Reshaping a nanobody against a MoaD/ThiS family protein

The site on this MoaD/ThiS family protein from Spirochaetaceae posed a problem of mixed chemistry. Its β-strands presented hydrophobic side chains, with lysines, asparagines, a histidine and a glycine-rich tail close by. A binder had to cover the greasy surface without burying polar groups unpaired.

Target sequence: MSAGVVKVKTFATLSTLFPSVPDFPLQTGDRVLDIMNRMGIPPKKVTIIFVNNVHAEPHSPLKDGDVLGLFPPIGGG

Starting nanobody: QVQLQESGGGSVQPGGSLTLSCAASGYDGIILLMGWFRQAPGKENEGVAAIEFERNIPTYADSVKGRFTISRDNAKDTVYLRMNSLKPEDTAIYYCASASWDTEVRDFFEYWGQGTQVTVSS

Backbone model:
Amino acid sequence: MSAGVVKVKTFATLSTLFPSVPDFPLQTGDRVLDIMNRMGIPPKKVTIIFVNNVHAEPHSPLKDGDVLGLFPPIGGG
Amino acid sequence: QVQLQESGGGSVQPGGSLTLSCAASGYDGIILLMGWFRQAPGKENEGVAAIEFERNIPTYADSVKGRFTISRDNAKDTVYLRMNSLKPEDTAIYYCASASWDTEVRDFFEYWGQGTQVTVSS
């Protein structure tokens, strides 16, 4: 069920493999990990997560209008 | 206008040490993290070290753990990379990068410096 959109920003070397998506479809109950799975981003490829300006976790919930920042592992990958 | 200025690069013999610095200026927002990436000739860009500003938590590439230390100035907006026990494999252009949050536009911004050369050869 649609619950709006989130902006997904991927950074540094992660963005080469998984480009940012300005209006990624959000479903009711989506968490960060759910967005990553639908984008095909393996969890091991993301070390640091922000939702807006706040550090977040794979289990963190998302809402319409959130901006999700995904950062790669440094040197591991 | 945001600018990242690297310094401290140079040439050293294997086993030597160098300290890189990166000064950030012109930010109109919250710096979330800063870090170092490197690119050797013919190689892809790779992450070396990064530090989260809020939690002051460093992360390192496996190839540099125990040899490199990232730190930040307590006055903020400057990070350092202390590189010890340097190897020829560490030869690369080292780039400073940052990610910030702009509260007004509610978005992330990524910035890169111009790079500084580090050469490790006997």
């Amino acid at each position: 069920m649609s619950a709006g959109v989130v902006k997904v920003k991927t950074f540094a070397t992660l963005s080469t493999l998984f480009p940012s998506v300005p209006d990624f479809p959000l479903q009711t109950g989506d968490r960060v990990l759910d967005i990553m799975n639908r984008m095909g981003i393996p969890p091991k490829k993301v070390t640091i997560i922000f939702v807006n300006n706040v550090h977040a976790e794979p289990h963190s919930p998302l809402k319409d209008g959130d901006v999700l920042g995904l950062f790669p592992p440094i040197g591991g990958g | 206008q945001v600018q990242l200025q690297e310094s401290g690069g140079g040439s050293v013999q294997p086993g030597g040490s160098l300290t890189l610095s990166c000064a950030a200026s012109g930010y109109d927002g919250i710096i979330l993290l800063m870090g170092w990436f490197r690119q050797a000739p013919g190689k892809e860009n790779e992450g070396v070290a990064a530090i989260e500003f809020e939690r002051n938590i460093p992360t390192y590439a496996d190839s540099v753990k125990g040899r490199f230390t990232i730190s930040r100035d307590n006055a903020k907006d400057t990070v350092y990379l202390r590189m010890n026990s340097l190897k020829p494999e560490d030869t690369a252009i080292y780039y400073c990068a940052s990610a910030s949050w702009d509260t007004e536009v509610r978005d992330f911004f990524e910035y890169w410096g111009q790079g500084t050369q580090v050469t490790v050869s006997s």

All structures and outcomes here were computed rather than measured, so any statement about binding is a prediction from a modeled interface. Residues are numbered sequentially along each chain, without an antibody numbering scheme. Every replacement was made in the nanobody, on the running best of the time.

Step 1. T59S and A99G each removed a methyl group. Thr59 in CDR2 had grazed the target's Ile74, and Ala99 in CDR3 had rested on its Phe71. The variant ranked far lower than the start and could not be placed reliably on the target. Lost hydrophobic cover or a floppier CDR3 may have been responsible.

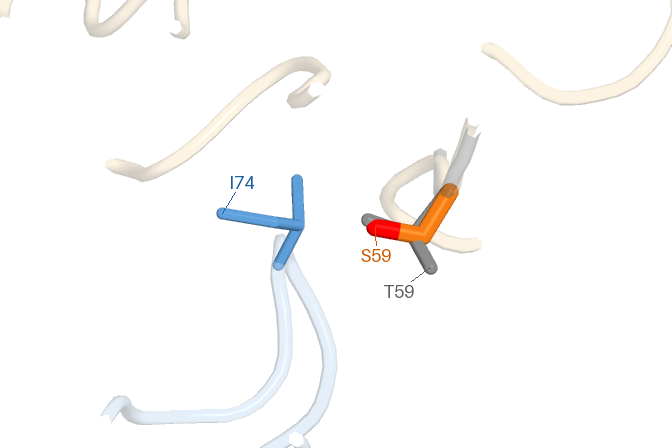
T59S beside the target's Ile74, with the old side chain gray, the new one orange and target residues blue, as in the other close-ups. Here and below, any dashes link polar atoms that lie close in one sampled model; the text counts only contacts that most of the models share.

Step 2. E52D and I57T in CDR2 came with V105E in CDR3. Of the old residues, only Glu52 had a steady partner, the target's Ile48. Together they were expected to hurt badly, and no dependable complex emerged. The shorter acid might have lost its reach, or the new polar groups might have unsettled the loops.

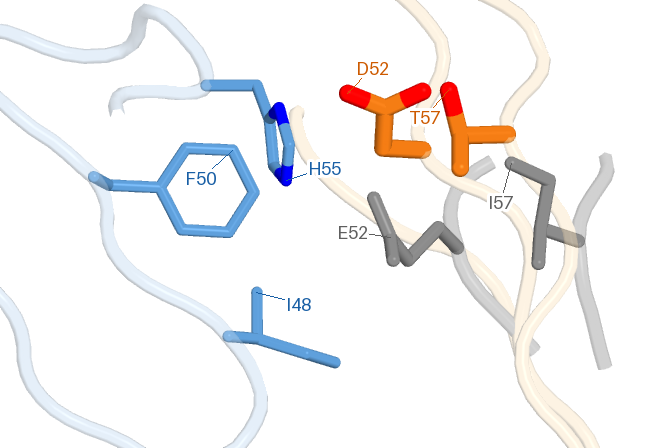
E52D and I57T with the target's Ile48, Phe50 and His55.

Step 3. D107G removed a CDR3 carboxylate that formed salt bridges with the target's Lys7 and Lys9. The ranking was essentially unchanged, and the starting design stayed. Gly107 kept no regular contact and binder Phe108 lost its backbone hydrogen bond to Lys9, but binder Glu110 now paired with that lysine, which may have compensated.

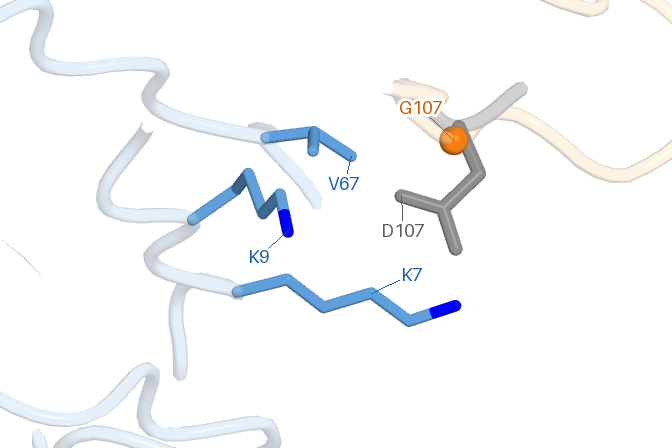
D107G with the target's Lys7, Lys9 and Val67.

Step 4. L33W enlarged a CDR1 residue lying against the target's Ile48 and Phe71, while R106E reversed a CDR3 charge that hydrogen-bonded to its Asn52 and Gly65 backbone. This pair ranked lower. Trp33 kept only Phe71, and Glu106 merely brushed Val67. Binder Glu52 also left Ile48, although binder Phe37 reached Thr13. Either a poorly fitting indole or the missing hydrogen bonds could explain the drop.

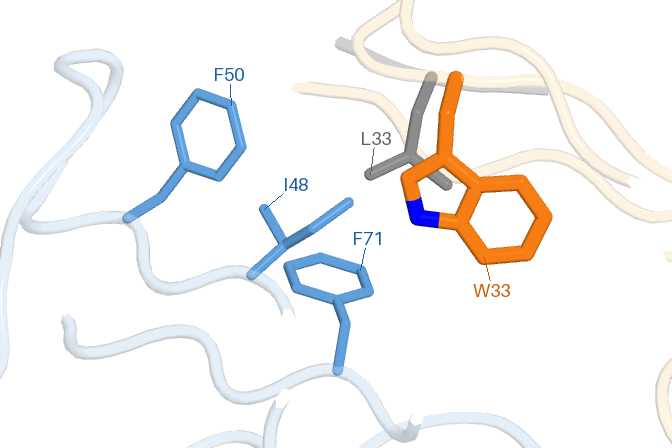
L33W with the target's Ile48, Phe50 and Phe71.

Step 5. L33N made the same leucine polar, and R55K replaced a CDR2 arginine that lay against the target's His55 and hydrogen-bonded to it. The design fell far down the ranking, with no trustworthy binding mode. An amide is a poor partner for Ile48 and Phe71, and lysine lacks arginine's flat guanidinium, so both replacements were suspect.

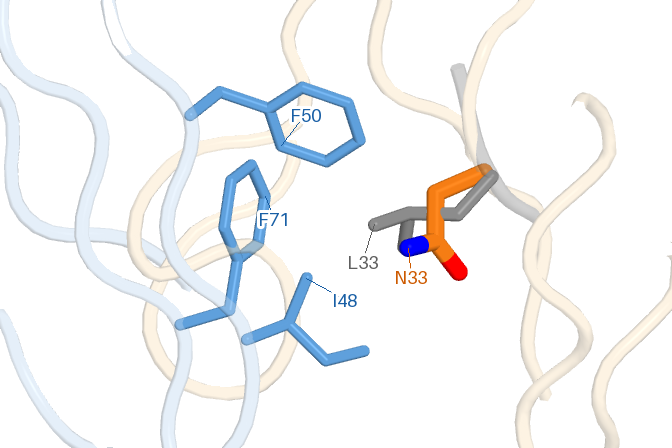
L33N with the target's Ile48, Phe50 and Phe71.

Step 6. L33S and R55S cut back those same residues, and E110Q neutralized a CDR3 glutamate that touched the target's Phe11 and hydrogen-bonded to its Ala12 backbone. The combination was expected to hurt severely, and its position on the target was uncertain. The serines probably left too little side chain to cover the surface, though the replacements could not be judged separately.

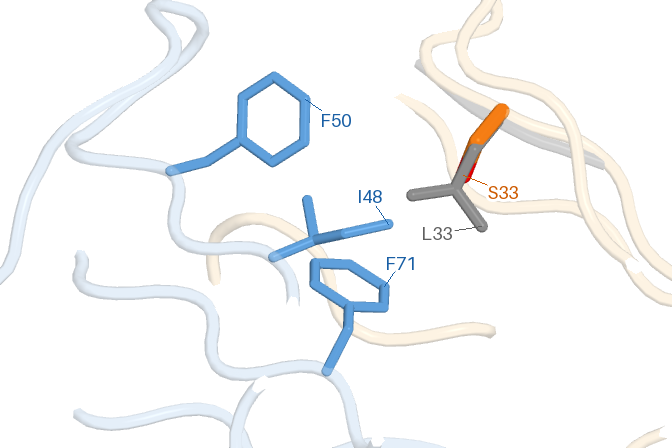
L33S with the target's Ile48, Phe50 and Phe71.

Step 7. I30P changed a CDR1 residue that only skimmed the target's Asn53. It ranked far lower, without a convincing complex. So light a contact hardly explained this. More likely, proline's constrained backbone distorted the loop carrying binder Leu32 and Leu33.

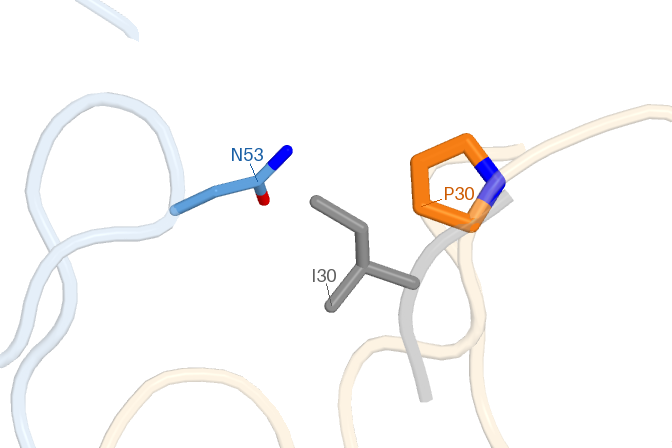
I30P beside the target's Asn53.

Step 8. E110D took one methylene from the glutamate that met the target's Phe11 and Ala12 backbone. The variant ranked higher and became the running best. Asp110 stayed against Phe11 but gave up the hydrogen bond, and binder Trp112 lost touch with Ala12. The contacts did not explain the gain, although the shorter side chain may have sat with less strain.

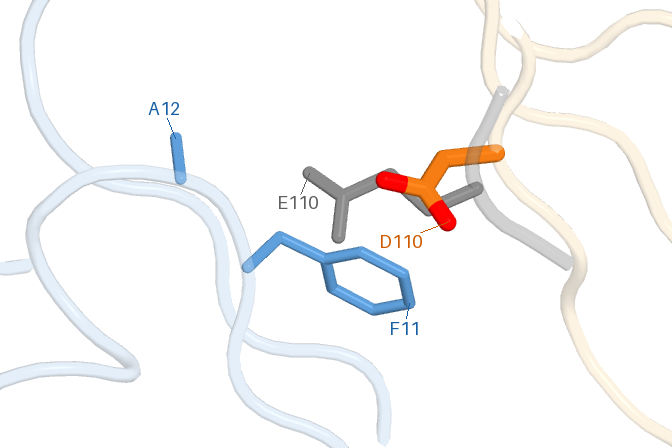
E110D with the target's Phe11 and Ala12.

Step 9. T59I altered the light contact with the target's Ile74, and F108L shrank a CDR3 ring surrounded by its Lys9, Phe11, Phe50, Asn52, Val67 and Gly69. A much lower ranking followed, and the model settled on no clear arrangement. Leucine may have left a gap in this background, or isoleucine may have fitted poorly at 59.

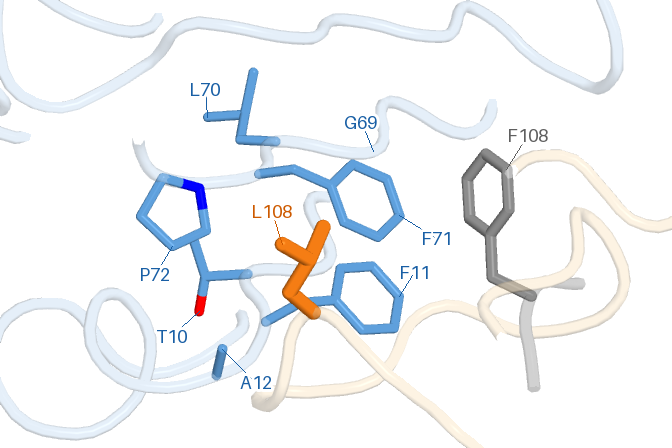
F108L with target residues including Phe11, Gly69 and Phe71.

Step 10. I57V trimmed a residue with no lasting target contact. R106P replaced an arginine that, in the running best, only brushed the target's Asn52, Gly65 and Val67. The pair was expected to hurt. Val57 stayed clear of the target and Pro106 kept just a trace of Val67, while binder Glu52 and Thr59 engaged His55 and Ile74, respectively. Proline may have constrained CDR3 unfavorably.

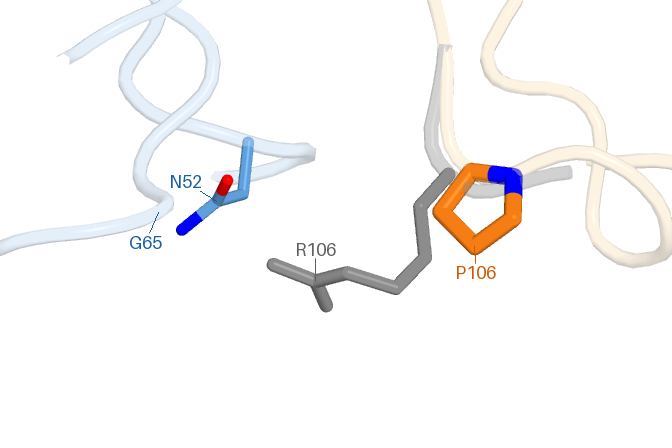
R106P with the target's Asn52 and Gly65.

Step 11. R55T and R106M removed the arginine bonded to the target's His55 and the one near its Asn52 and Gly65. This design also ranked below the running best. Thr55 no longer held His55, and Met106 only grazed Val67, suggesting that at least one of these polar patches suited a long hydrogen-bond donor.

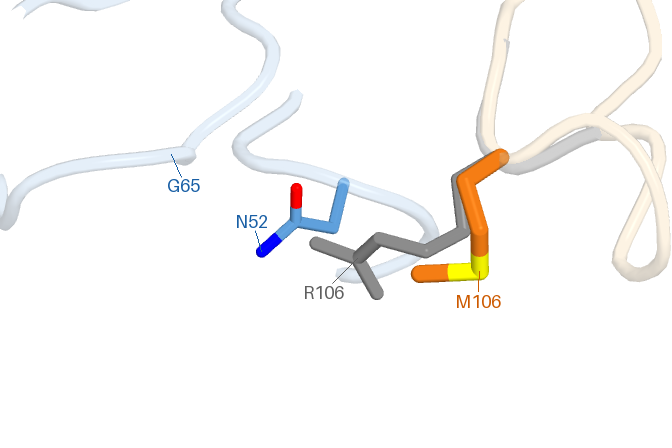
R106M with the target's Asn52 and Gly65.

Step 12. L33W, E52N and A99I changed the residues covering the target's Ile48 and Phe71: Leu33 had touched both, Glu52 the former and Ala99 the latter. The trio ranked lower. Trp33 again held only Phe71, Asn52 of the binder skimmed Phe50 and His55, and Ile99 spanned Phe11 and Phe71. Binder Thr59 and Ala61 gained Ile74, while Ile30 lost Asn53. Uncovering Ile48 may have outweighed the additions.

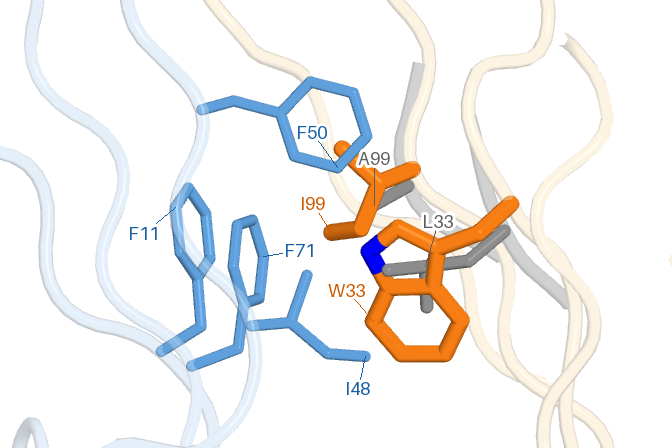
L33W and A99I with the target's Phe11, Ile48, Phe50 and Phe71.

Step 13. W101R exchanged a CDR3 indole lying across the target's Asn52, Asn53 and Val67 for a flexible cation. Alone, it was expected to hurt greatly, leaving no credible docked structure. A broad, rigid ring probably covered those amides and the valine in a way arginine could not.

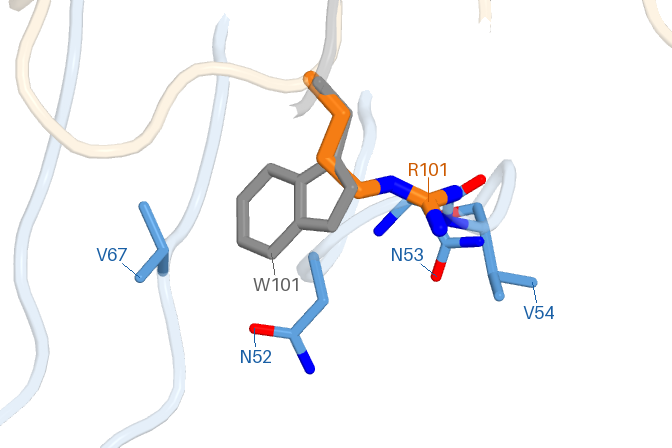
W101R with the target's Asn52, Asn53, Val54 and Val67.

Step 14. A99V enlarged the residue on the target's Phe71, while F108L reduced the ring nestled among its Phe11, Phe50, Val67 and their neighbors. The design ranked higher, and both replacements were carried forward. Val99 kept Phe71. Leu108 retained Phe11, Val67 and the backbone hydrogen bond to Lys9, and binder Asp107 settled against Lys7. Since F108L had also appeared in step 9, its effect seemed to depend on its company, with valine perhaps making up for the lost bulk.

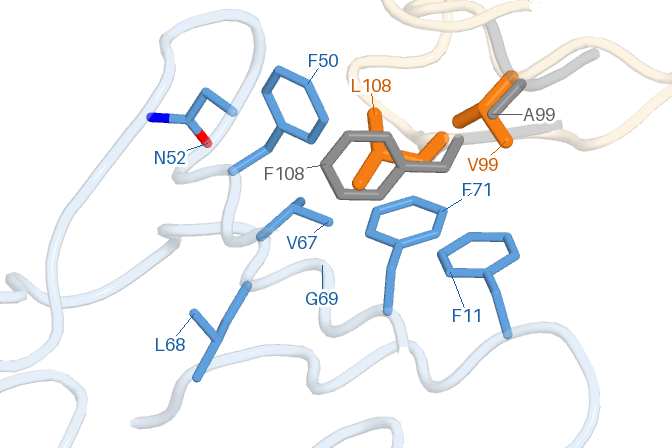
F108L and A99V with target residues including Phe11, Phe50, Val67 and Phe71.

Step 15. L108P replaced that leucine, which touched the target's Phe11 and Val67 and hydrogen-bonded to Lys9. It ranked lower. Pro108 preserved those contacts and even leaned on Lys9, so the cost presumably lay in backbone geometry or fit.

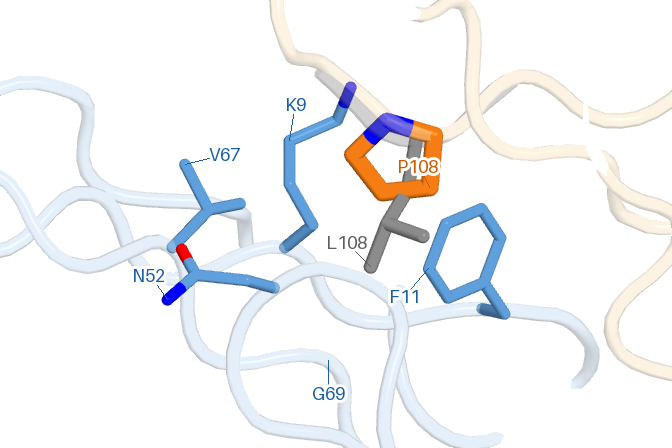
L108P with the target's Lys9, Phe11, Asn52, Val67 and Gly69.

Step 16. L108P returned with E52I, which removed a glutamate now touching the target's Ile48 and hydrogen-bonding to its His55. This time the ranking was far lower. Pro108 behaved as before, and Ile52 met Ile48, Phe50 and His55. Binder Leu33, Glu54 and Thr59 also gained contacts. Comparison with step 15 implicated E52I in the extra loss, perhaps because it put hydrocarbon where the histidine had had a polar partner.

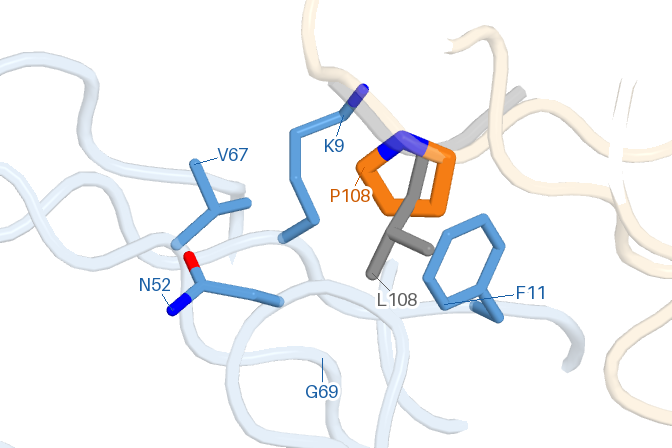
L108P with target residues including Lys9, Phe11 and Val67.

Step 17. R55M put an uncharged chain in place of the arginine resting on the target's His55. This single replacement was expected to hurt substantially. Met55 found no stable partner, and binder Glu52 slipped off Ile48. The guanidinium may have both covered the histidine and helped organize CDR2.

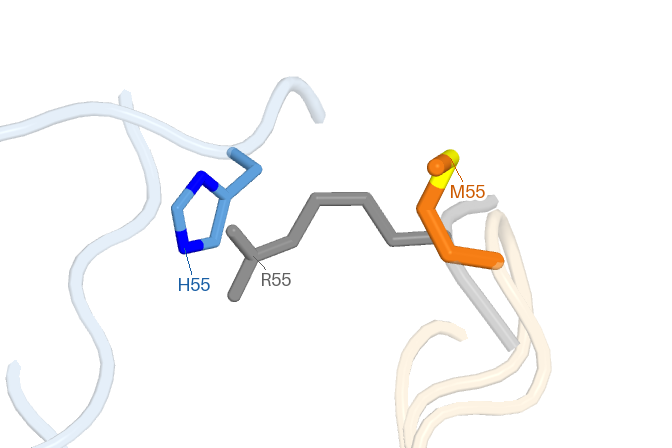
R55M beside the target's His55.

Step 18. A50I, E54G and T59Y all fell in CDR2. Ala50 had contacted the target's Ile74, Thr59 had grazed it, and Glu54 had brushed His55. The set ranked higher and became the running best. Ile50 bridged Phe71 and Ile74, Tyr59 spread over Thr47, Ile48 and Ile74, and Gly54 stood clear. Binder Leu33 gained Phe50, Phe37 gained Phe71, and Asp62 made a backbone hydrogen bond with Gly75, while Glu52 left Ile48. Fuller hydrophobic cover was the likely benefit, though no replacement was tested alone.

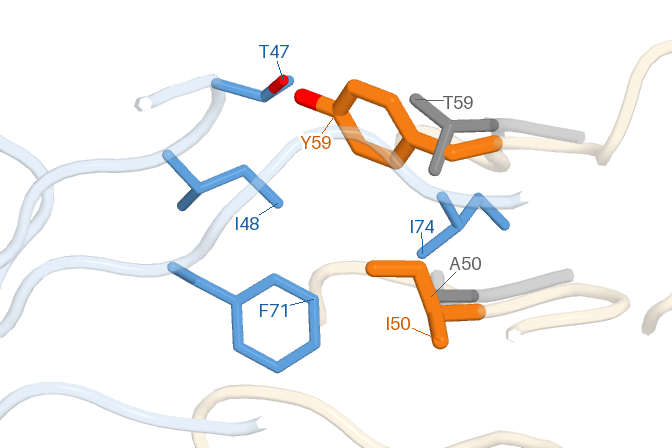
A50I and T59Y with the target's Thr47, Ile48, Phe71 and Ile74.

Step 19. E52D shortened the acid bonded to the target's His55. Y59T withdrew the ring from its Thr47, Ile48 and Ile74, and L108F restored the larger residue against Phe11 and Val67. The result ranked lower. Asp52 kept the hydrogen bond, Phe108 recovered its broad footprint, and binder Arg106 regained its hydrogen bonds. However, Thr59 held only Ile74, binder Phe37 and Ile50 lost Phe71, and Leu32 lost Asn53. Cover of the hydrophobic patch apparently mattered more than the recovered contacts.

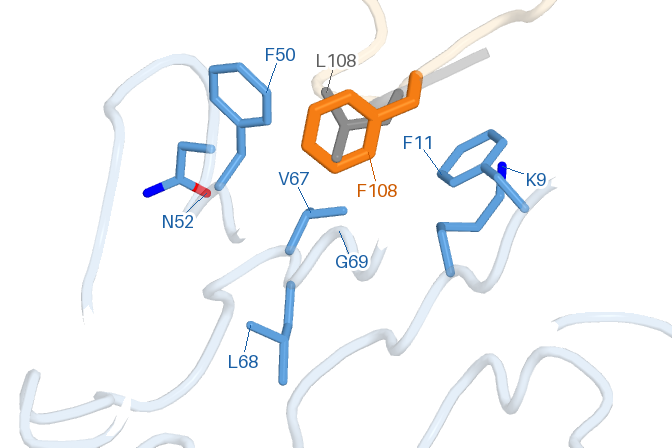
L108F with target residues including Lys9, Phe11, Phe50 and Val67.

The best design overall came from step 18 and carried A50I, E54G, T59Y, A99V, F108L and E110D. It ranked far above the start, with a confidently predicted interface.

Final nanobody: QVQLQESGGGSVQPGGSLTLSCAASGYDGIILLMGWFRQAPGKENEGVAIIEFGRNIPYYADSVKGRFTISRDNAKDTVYLRMNSLKPEDTAIYYCASVSWDTEVRDLFDYWGQGTQVTVSS

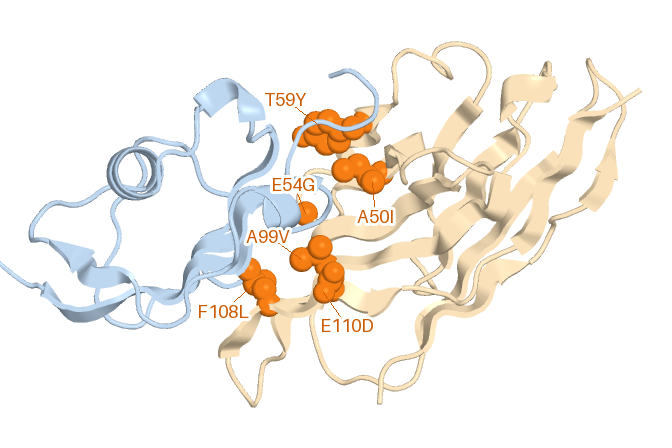
The final complex, with the target pale blue, the binder pale orange and side chains that differ from the start as orange spheres.

The predictions favored well-fitted hydrophobic cover over the target's Phe11, Ile48, Phe50, Phe71 and Ile74. The nanobody supplied it with Leu33, Phe37, Ile50, Val99 and Leu108, plus an aromatic ring at 59, although several of these were judged only in combination. At the polar rim, the models preferred Trp101 across the target's Asn52, Asn53 and Val67, and Arg55 with an acid at 52 beside its His55. Aspartate was preferred to glutamate at 110, whereas the salt bridges from binder Asp107 appeared dispensable in the starting design.

The changes to avoid, by these predictions, were proline at binder positions 30 and 108 and the loss of Trp101 or Arg55. Every variant that replaced Leu33 or Arg106 also ranked lower, though always with other replacements present. Extra contacts alone did not ensure a higher ranking.